# Side chains at the interface of a minibinder and a putative restriction endonuclease

The target is a bacterial putative restriction endonuclease domain-containing protein.

Target sequence: MGAAQPGAKLSIDEFLAWDATQTDKVELVCGEIFAMAGAEDGHVTVALNIAIALRHHLKGSPCRADMSDMKLRVDSLGSVFYPDVMVTCSAADHQSRLVKTEPILLVEVLSPSTAAYDRGNKFAQYRQLGSLREYVLVDVESRRTDVYRKNVDGLWVLHPFEPGQAVQLASVDLLLPDADLYAEVDPPEVA

Starting binder: MKVLELENGNRLLITDLGYYFVYDAKEDTPFYAEKPKIKDGYLYYIYFDFRKREYILDKQKIKEN

Backbone model:
Amino acid sequence: MGAAQPGAKLSIDEFLAWDATQTDKVELVCGEIFAMAGAEDGHVTVALNIAIALRHHLKGSPCRADMSDMKLRVDSLGSVFYPDVMVTCSAADHQSRLVKTEPILLVEVLSPSTAAYDRGNKFAQYRQLGSLREYVLVDVESRRTDVYRKNVDGLWVLHPFEPGQAVQLASVDLLLPDADLYAEVDPPEVA
Amino acid sequence: MKVLELENGNRLLITDLGYYFVYDAKEDTPFYAEKPKIKDGYLYYIYFDFRKREYILDKQKIKEN
């Protein structure tokens, strides 16, 4: 359940100061605070599998993977999010301990309650990040993965991956096997 | 944002925020590049080759006109 009307709008810096005193994670969206939905076991495991694969793959490179406790700020829109996995490569992000601003790759693991938001308005927020090259949406229920990849002309192109297909993360030259993505994740129940 | 065309068909994207990406001509896929320099019609840059797991200094002729 998210609160859409938390009073006066906050700057990102005001939000970060306030958030440091809180125990619950909340997002800031265009200056307004919203509660975050909880995650199911399978969603957490998929995010972990992706983070493990990226961590191993990125070793020795300029890039690092972070999981959902790391904040991402979108300065142009006054927003702060917690992507399930993000990859950052810049020296500025490596020196920032509390918040990142320049990811090249973002991953959101979808649930029924978040899928429309992650595909729509959240992606619109993330598209404002000049560094971002790939946005990955993992649908655990269908086992489909959509990769939006920004081409040289600035257009976002959808690269869909069906169940059983390895997912291509071109920005980091990683081909992620389906078996690794869903390791220790029970098959979805038939509705 | 600037795009440099290379004679091998690849393109270097130079963003306003100082990020550098090279797009492979055949697959149109980006990779992160560092420290681009232009000298005598050639582009020099560094990237990490994930298959070789090492930094590569690449030299590519810039496409004229």

All structures and binding outcomes here are computed rather than measured.

## The binder's second and fourth strands

The first variant makes Pro30Leu in strand 4 of the starting binder, our initial template. The proline rests against the target's Arg133, Arg149 and Ser171. The predicted interaction suffers badly. No reliable pose emerges, so we can only infer that leucine fits poorly in this otherwise unchanged binder. The template stands.

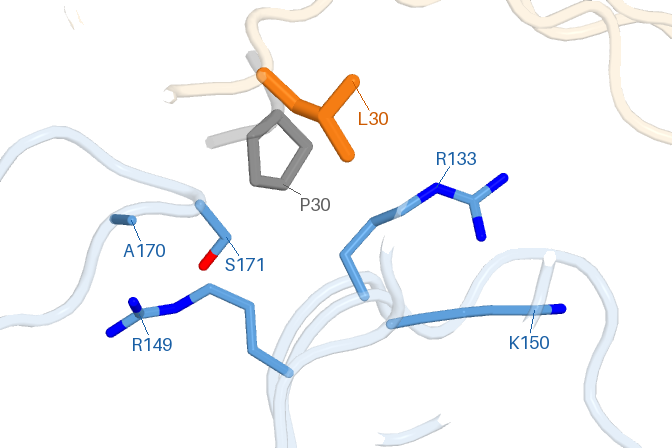
Pro30Leu near target Arg133, Arg149, Lys150, Ala170 and Ser171, with the old side chain gray, the new one orange and target residues blue. Here and below, any dashes link polar atoms that lie close in one sampled model; a bond that most other predictions lack is treated as absent in the text.

Arg11Lys alters a strand 2 residue that lies against target Val152 and forms a salt bridge with Asp153. The change hurts predicted binding and is dropped. The binder's placement is uncertain; lysine keeps the charge but is shorter, and may serve this template's salt bridge less well.

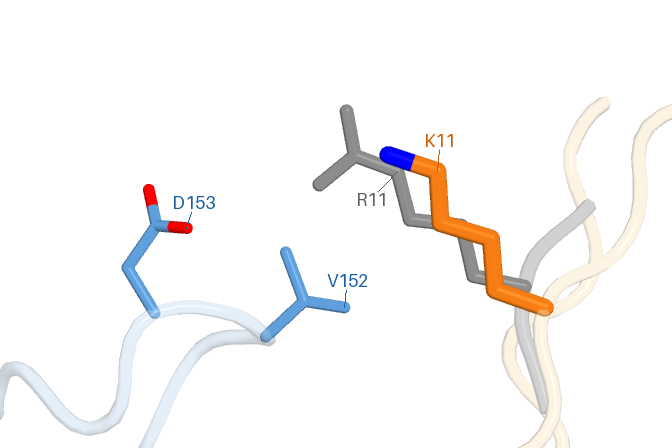
Arg11Lys beside target Val152 and Asp153.

Phe31Pro replaces a strand 4 residue that only grazes target Ser171. Carrying it, the binder is expected to be far weaker than the template, and it finds no convincing pose. Proline lacks an amide hydrogen and restricts the backbone, so the damage may be to the strand itself.

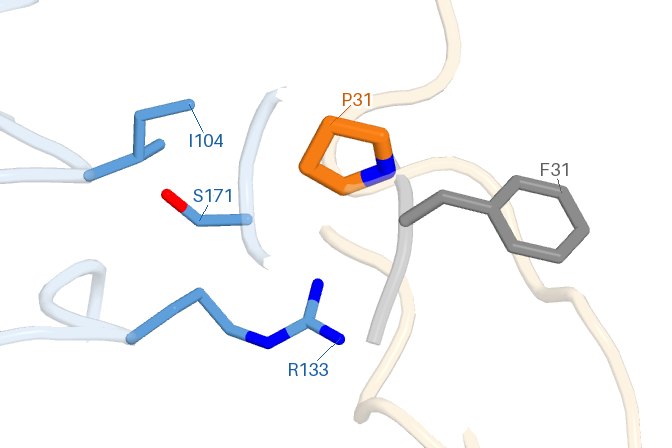
Phe31Pro near target Ile104, Arg133 and Ser171.

## Strand 7 and the aromatic contacts

Arg53Glu reverses the charge of a strand 7 residue that hydrogen-bonds to the backbone of target His57 and Lys59, where a helix ends. With glutamate installed, the binder is predicted to be much inferior, and cannot be placed reliably. Carbonyls exposed at a helix end suit a positive hydrogen-bond donor and would plausibly repel a carboxylate.

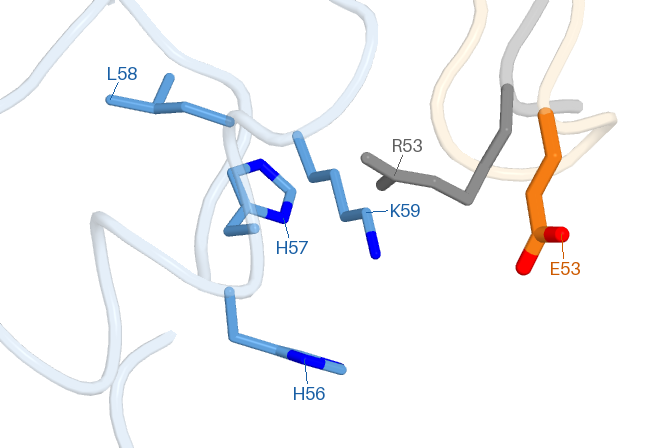
Arg53Glu, laid onto the earlier pose, beside target His56, His57, Leu58 and Lys59.

Leu13Phe and Tyr55Phe come together. Leu13, on the binder's strand 2, brushes target Arg133, while Tyr55, on strand 7, leans on target Pro62. On this prediction, the pair would make binding much weaker. There is no dependable pose, and either the added bulk or the missing hydroxyl could be responsible.

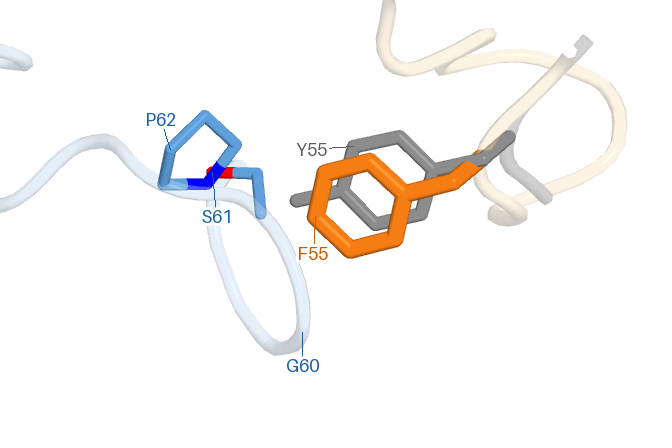
Tyr55Phe beside target Gly60, Ser61 and Pro62.

Phe21Met exchanges a strand 3 ring that sits against target Ile104 and Arg133. The computed verdict is a large loss. The complex is poorly defined, but a flexible methionine probably cannot reproduce the ring's broad, flat packing surface.

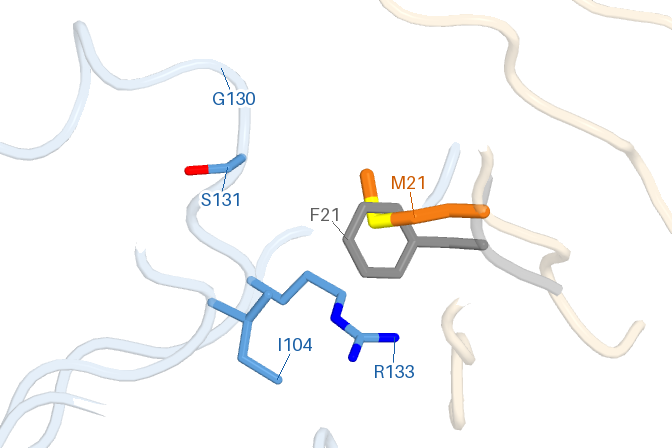
Phe21Met among target Ile104, Gly130, Ser131 and Arg133.

The next variant combines Tyr32Ile and Arg53Gln. The strand 4 tyrosine covers target Pro62 and Cys89, and the arginine holds the backbone at the target's helix end. The modelled interaction suffers severely, leaving no trustworthy pose. Losing the ring, the positive charge or both could account for it.

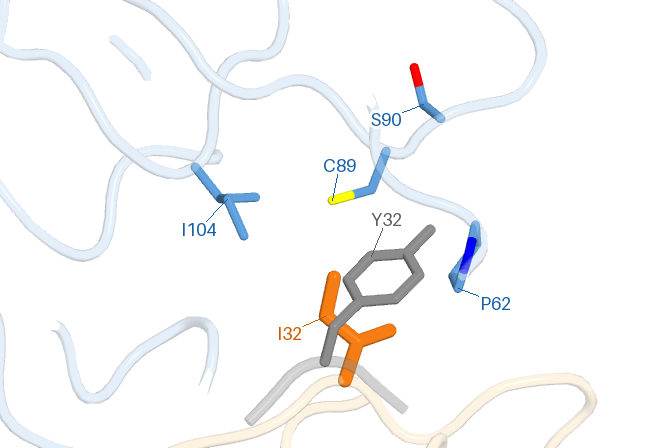
Tyr32Ile, laid onto the earlier pose, near target Pro62, Cys89, Ser90 and Ile104.

Leu13Ile with Tyr32Leu revisits the light contact with target Arg133 and the ring over target Pro62 and Cys89. The double change hurts predicted binding, and the pose is unresolved. Leucine may cover that patch less well than tyrosine, though the replacement at binder position 13 could contribute. The starting design remains the template.

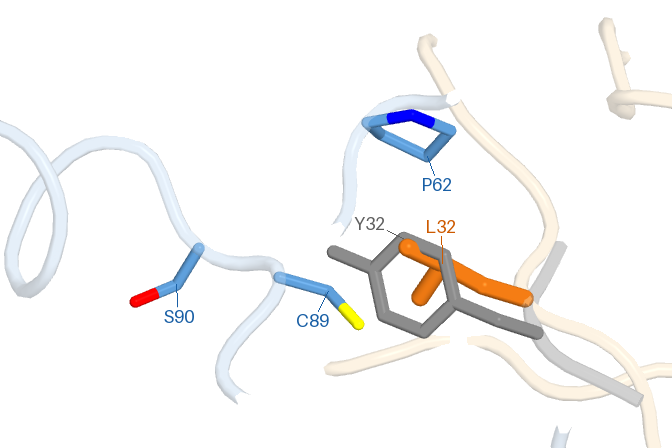
Tyr32Leu near target Pro62, Cys89 and Ser90.

## The central strands and strand 7

Tyr19Met is paired with Pro30Leu. The tyrosine, on strand 3, contacts target Ser90 and Glu102 and hydrogen-bonds to the latter; the proline meets target Arg133, Arg149 and Ser171. Carrying both replacements, the binder is predicted to be far stronger, and it becomes the template.

Met19 now lies against target Ser90, Glu102 and Ser131, while Leu30 only skims target Arg133, Lys150, Asn151 and Val152. Binder Val3 leaves target Val152, and binder Tyr23 loses its hydrogen bonds to target Arg133 and the Lys150 backbone. Since Pro30Leu alone fares badly, methionine makes the difference in this background, perhaps by letting the sheet settle differently against the target's loops. Its effect without Leu30 is untested.

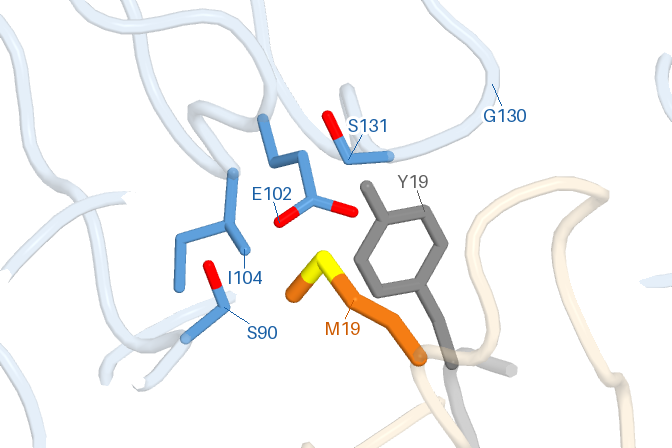
Tyr19Met among target Ser90, Glu102, Ile104, Gly130 and Ser131.

Arg53Gln now appears alone, replacing the arginine bonded to the backbone of target His57 and Lys59. With glutamine installed, the binder is expected to be greatly inferior, and no clear pose forms. Glutamine can donate hydrogen bonds too, which suggests that arginine's reach or charge matters here.

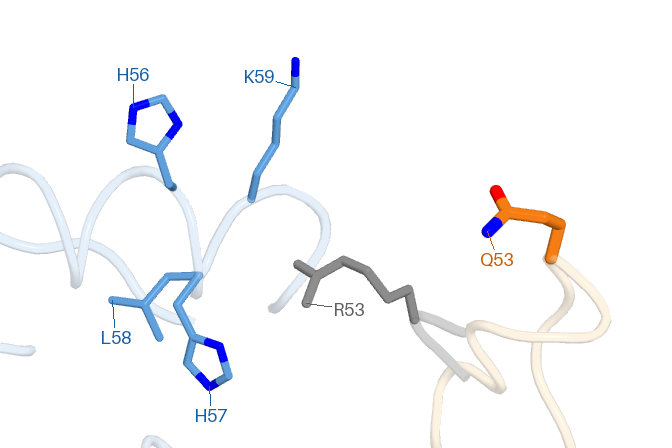
Arg53Gln, laid onto the earlier pose, beside target His56, His57, Leu58 and Lys59.

Met19Ile and Tyr55Phe change the methionine against target Ser90, Glu102 and Ser131, and the tyrosine against target Pro62. On this prediction, binding would be much weaker. Without a reliable pose the cause stays open: branched isoleucine may fit less readily than methionine, or the tyrosine hydroxyl may be needed.

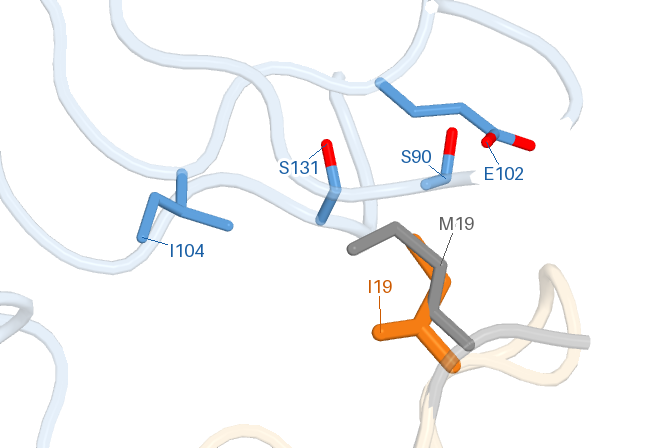
Met19Ile among target Ser90, Glu102, Ile104 and Ser131.

Leu30Gln puts an amide where leucine makes only glancing contact with target Arg133, Lys150, Asn151 and Val152. The computed verdict is a gain, and this variant becomes the template. Gln30 hydrogen-bonds to target Arg133 and to the backbone of Lys150 and Asn151, although binder Arg11 loses its salt bridge to target Asp153. Glutamine likely satisfies polar groups along the target strand that leucine cannot.

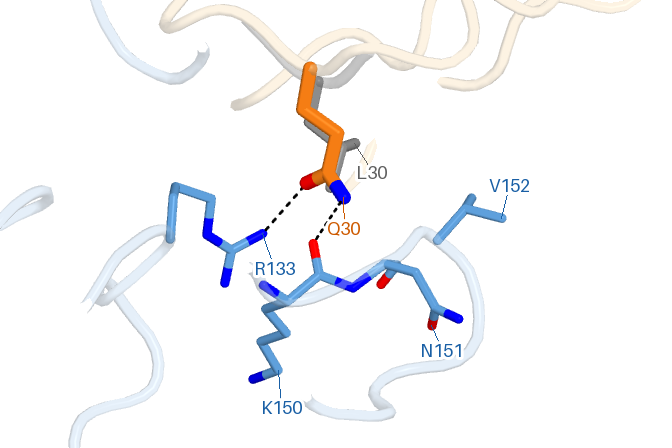
Leu30Gln beside target Arg133, Lys150, Asn151 and Val152.

## Around the target's loops

Leu13Gln and Leu17Tyr replace one leucine that lightly touches target Arg133 and another, in a binder loop, that rests on target Glu102. The predicted interaction suffers heavily, so neither is kept. Gln13 hydrogen-bonds to the backbone of target Val152, and Tyr17 still meets target Glu102. Binder Arg11 regains its salt bridge, while Gln30 loses its bond to target Asn151. These contacts do not explain so large a loss.

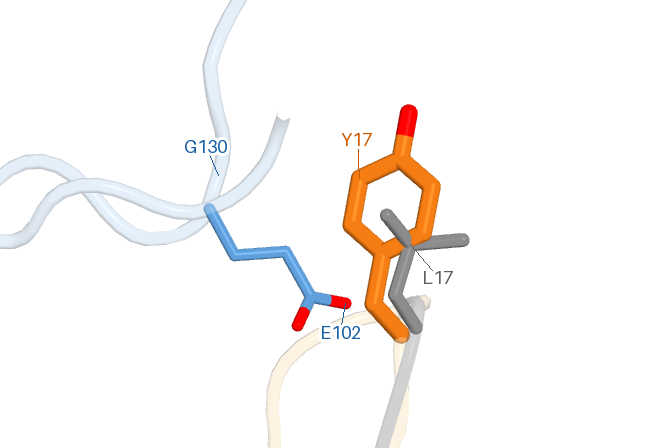
Leu17Tyr near target Glu102 and Gly130.

Phe48Glu and Tyr55Trp both face the target loop of Gly60, Ser61 and Pro62. The strand 6 phenylalanine lies along it; in this template the tyrosine bonds to the Gly60 backbone and contacts Ser61 and Pro62. The combined change sharply hurts predicted binding, with no credible pose. A carboxylate may be a poor cover for this loop, tryptophan may crowd it, or both.

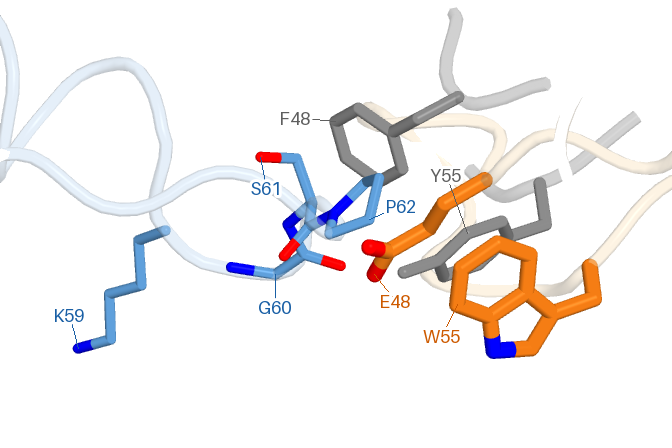
Phe48Glu and Tyr55Trp, laid onto the earlier pose, beside target Lys59, Gly60, Ser61 and Pro62.

Arg11Lys and Leu17Lys alter residues that lean on target Val152 and Glu102, respectively. Carrying both lysines, the binder is predicted to be stronger than the template and takes its place. Each lysine keeps its predecessor's partner, so the contacts offer no clear explanation. Positive charge near target Glu102 may help, although no salt bridge appears. Arg11Lys may also cost less than before, because the bridge to target Asp153 is already gone. Neither replacement can be credited alone.

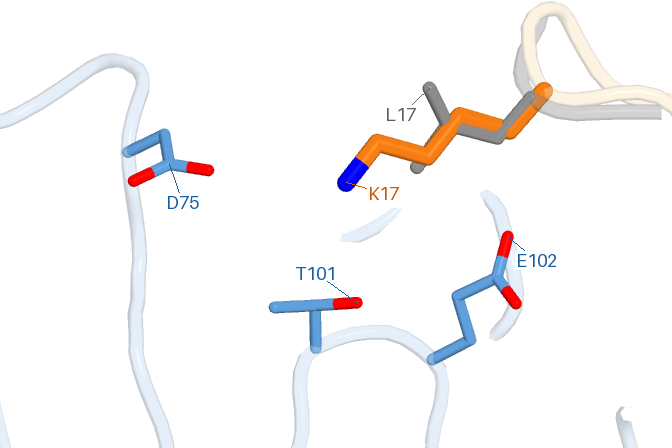
Leu17Lys near target Asp75, Thr101 and Glu102.

Met19Glu and Arg53Ala replace the methionine against target Ser90, Glu102 and Ser131, and the arginine bonded to the backbone of target His57 and Lys59. With these installed, the binder is predicted to be far inferior. It adopts a different pose, in which Glu19 hydrogen-bonds to target His159 and Ala53 has no consistent partner. Repulsion from target Glu102 and loss of the helix-end bonds could each disfavor the earlier arrangement.

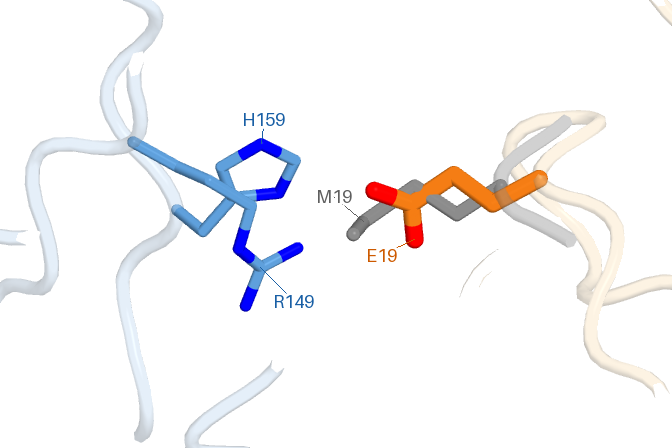
Met19Glu, with the old binder laid onto the new pose, near target Arg149 and His159.

Phe50Ile changes a binder loop residue nestled among target His57, Leu58, Ser61, Val172 and Asp173. The computed verdict is a large loss, and the template stands. Of those partners, isoleucine keeps only His57. Binder Met19 leaves target Ser90, and binder Gln30 and Tyr32 lose their bonds to the backbone of target Asn151 and Cys89, respectively. Meanwhile, binder Met1 and Leu13 reach target Val152, and binder Asp28 forms a salt bridge with target Arg149. The ring appears to seat the whole binder, which shifts without it.

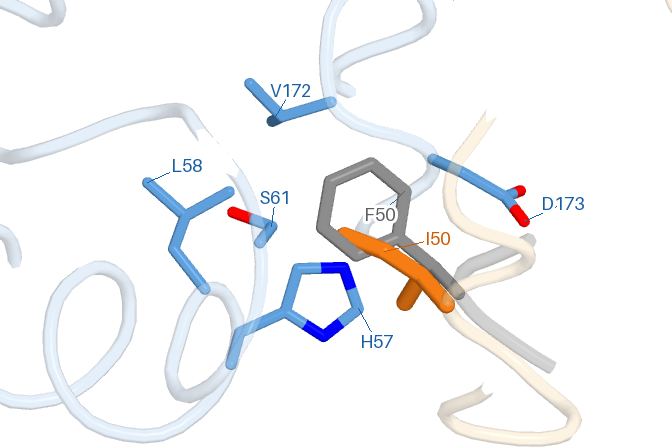
Phe50Ile among target His57, Leu58, Ser61, Val172 and Asp173.

## The whole interface

The best design carries Arg11Lys, Leu17Lys, Tyr19Met and Pro30Gln. Its interface is modelled with confidence, and it is predicted to bind far better than the starting design.

Final binder: MKVLELENGNKLLITDKGMYFVYDAKEDTQFYAEKPKIKDGYLYYIYFDFRKREYILDKQKIKEN

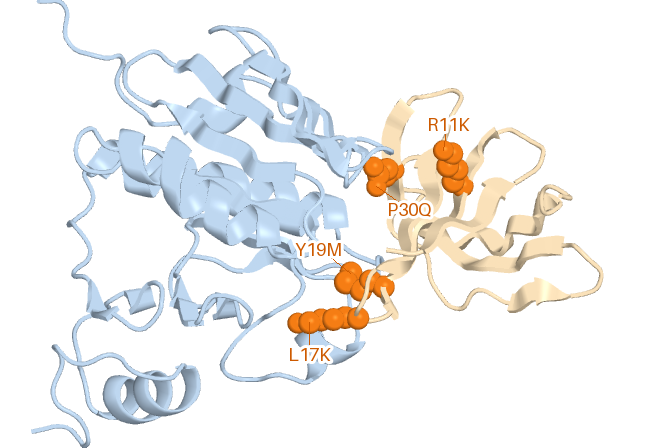
The final complex, with the target pale blue, the binder pale orange and side chains that differ from the start as orange spheres.

The predictions favor a binder that combines aromatic packing with hydrogen bonds to the target's backbone. Single replacements give the clearest support for binder Phe50 between target Leu58 and Val172, Phe21 against target Ile104 and Arg133, the long, positive Arg53 at the target's helix end, and the Gln30 amide beside target Arg133, Lys150 and Asn151.

Paired replacements favor flexible, uncharged methionine at binder position 19 and, taken together, lysines at 11 and 17. They also suggest keeping binder Tyr32, Phe48 and Tyr55 around target Pro62, though none of these rings is tested alone.

The predictions argue against proline at binder position 31, non-aromatic replacements at 21 or 50, and a neutral or acidic residue at 53. Less certainly, they also disfavor glutamate at 19 or 48.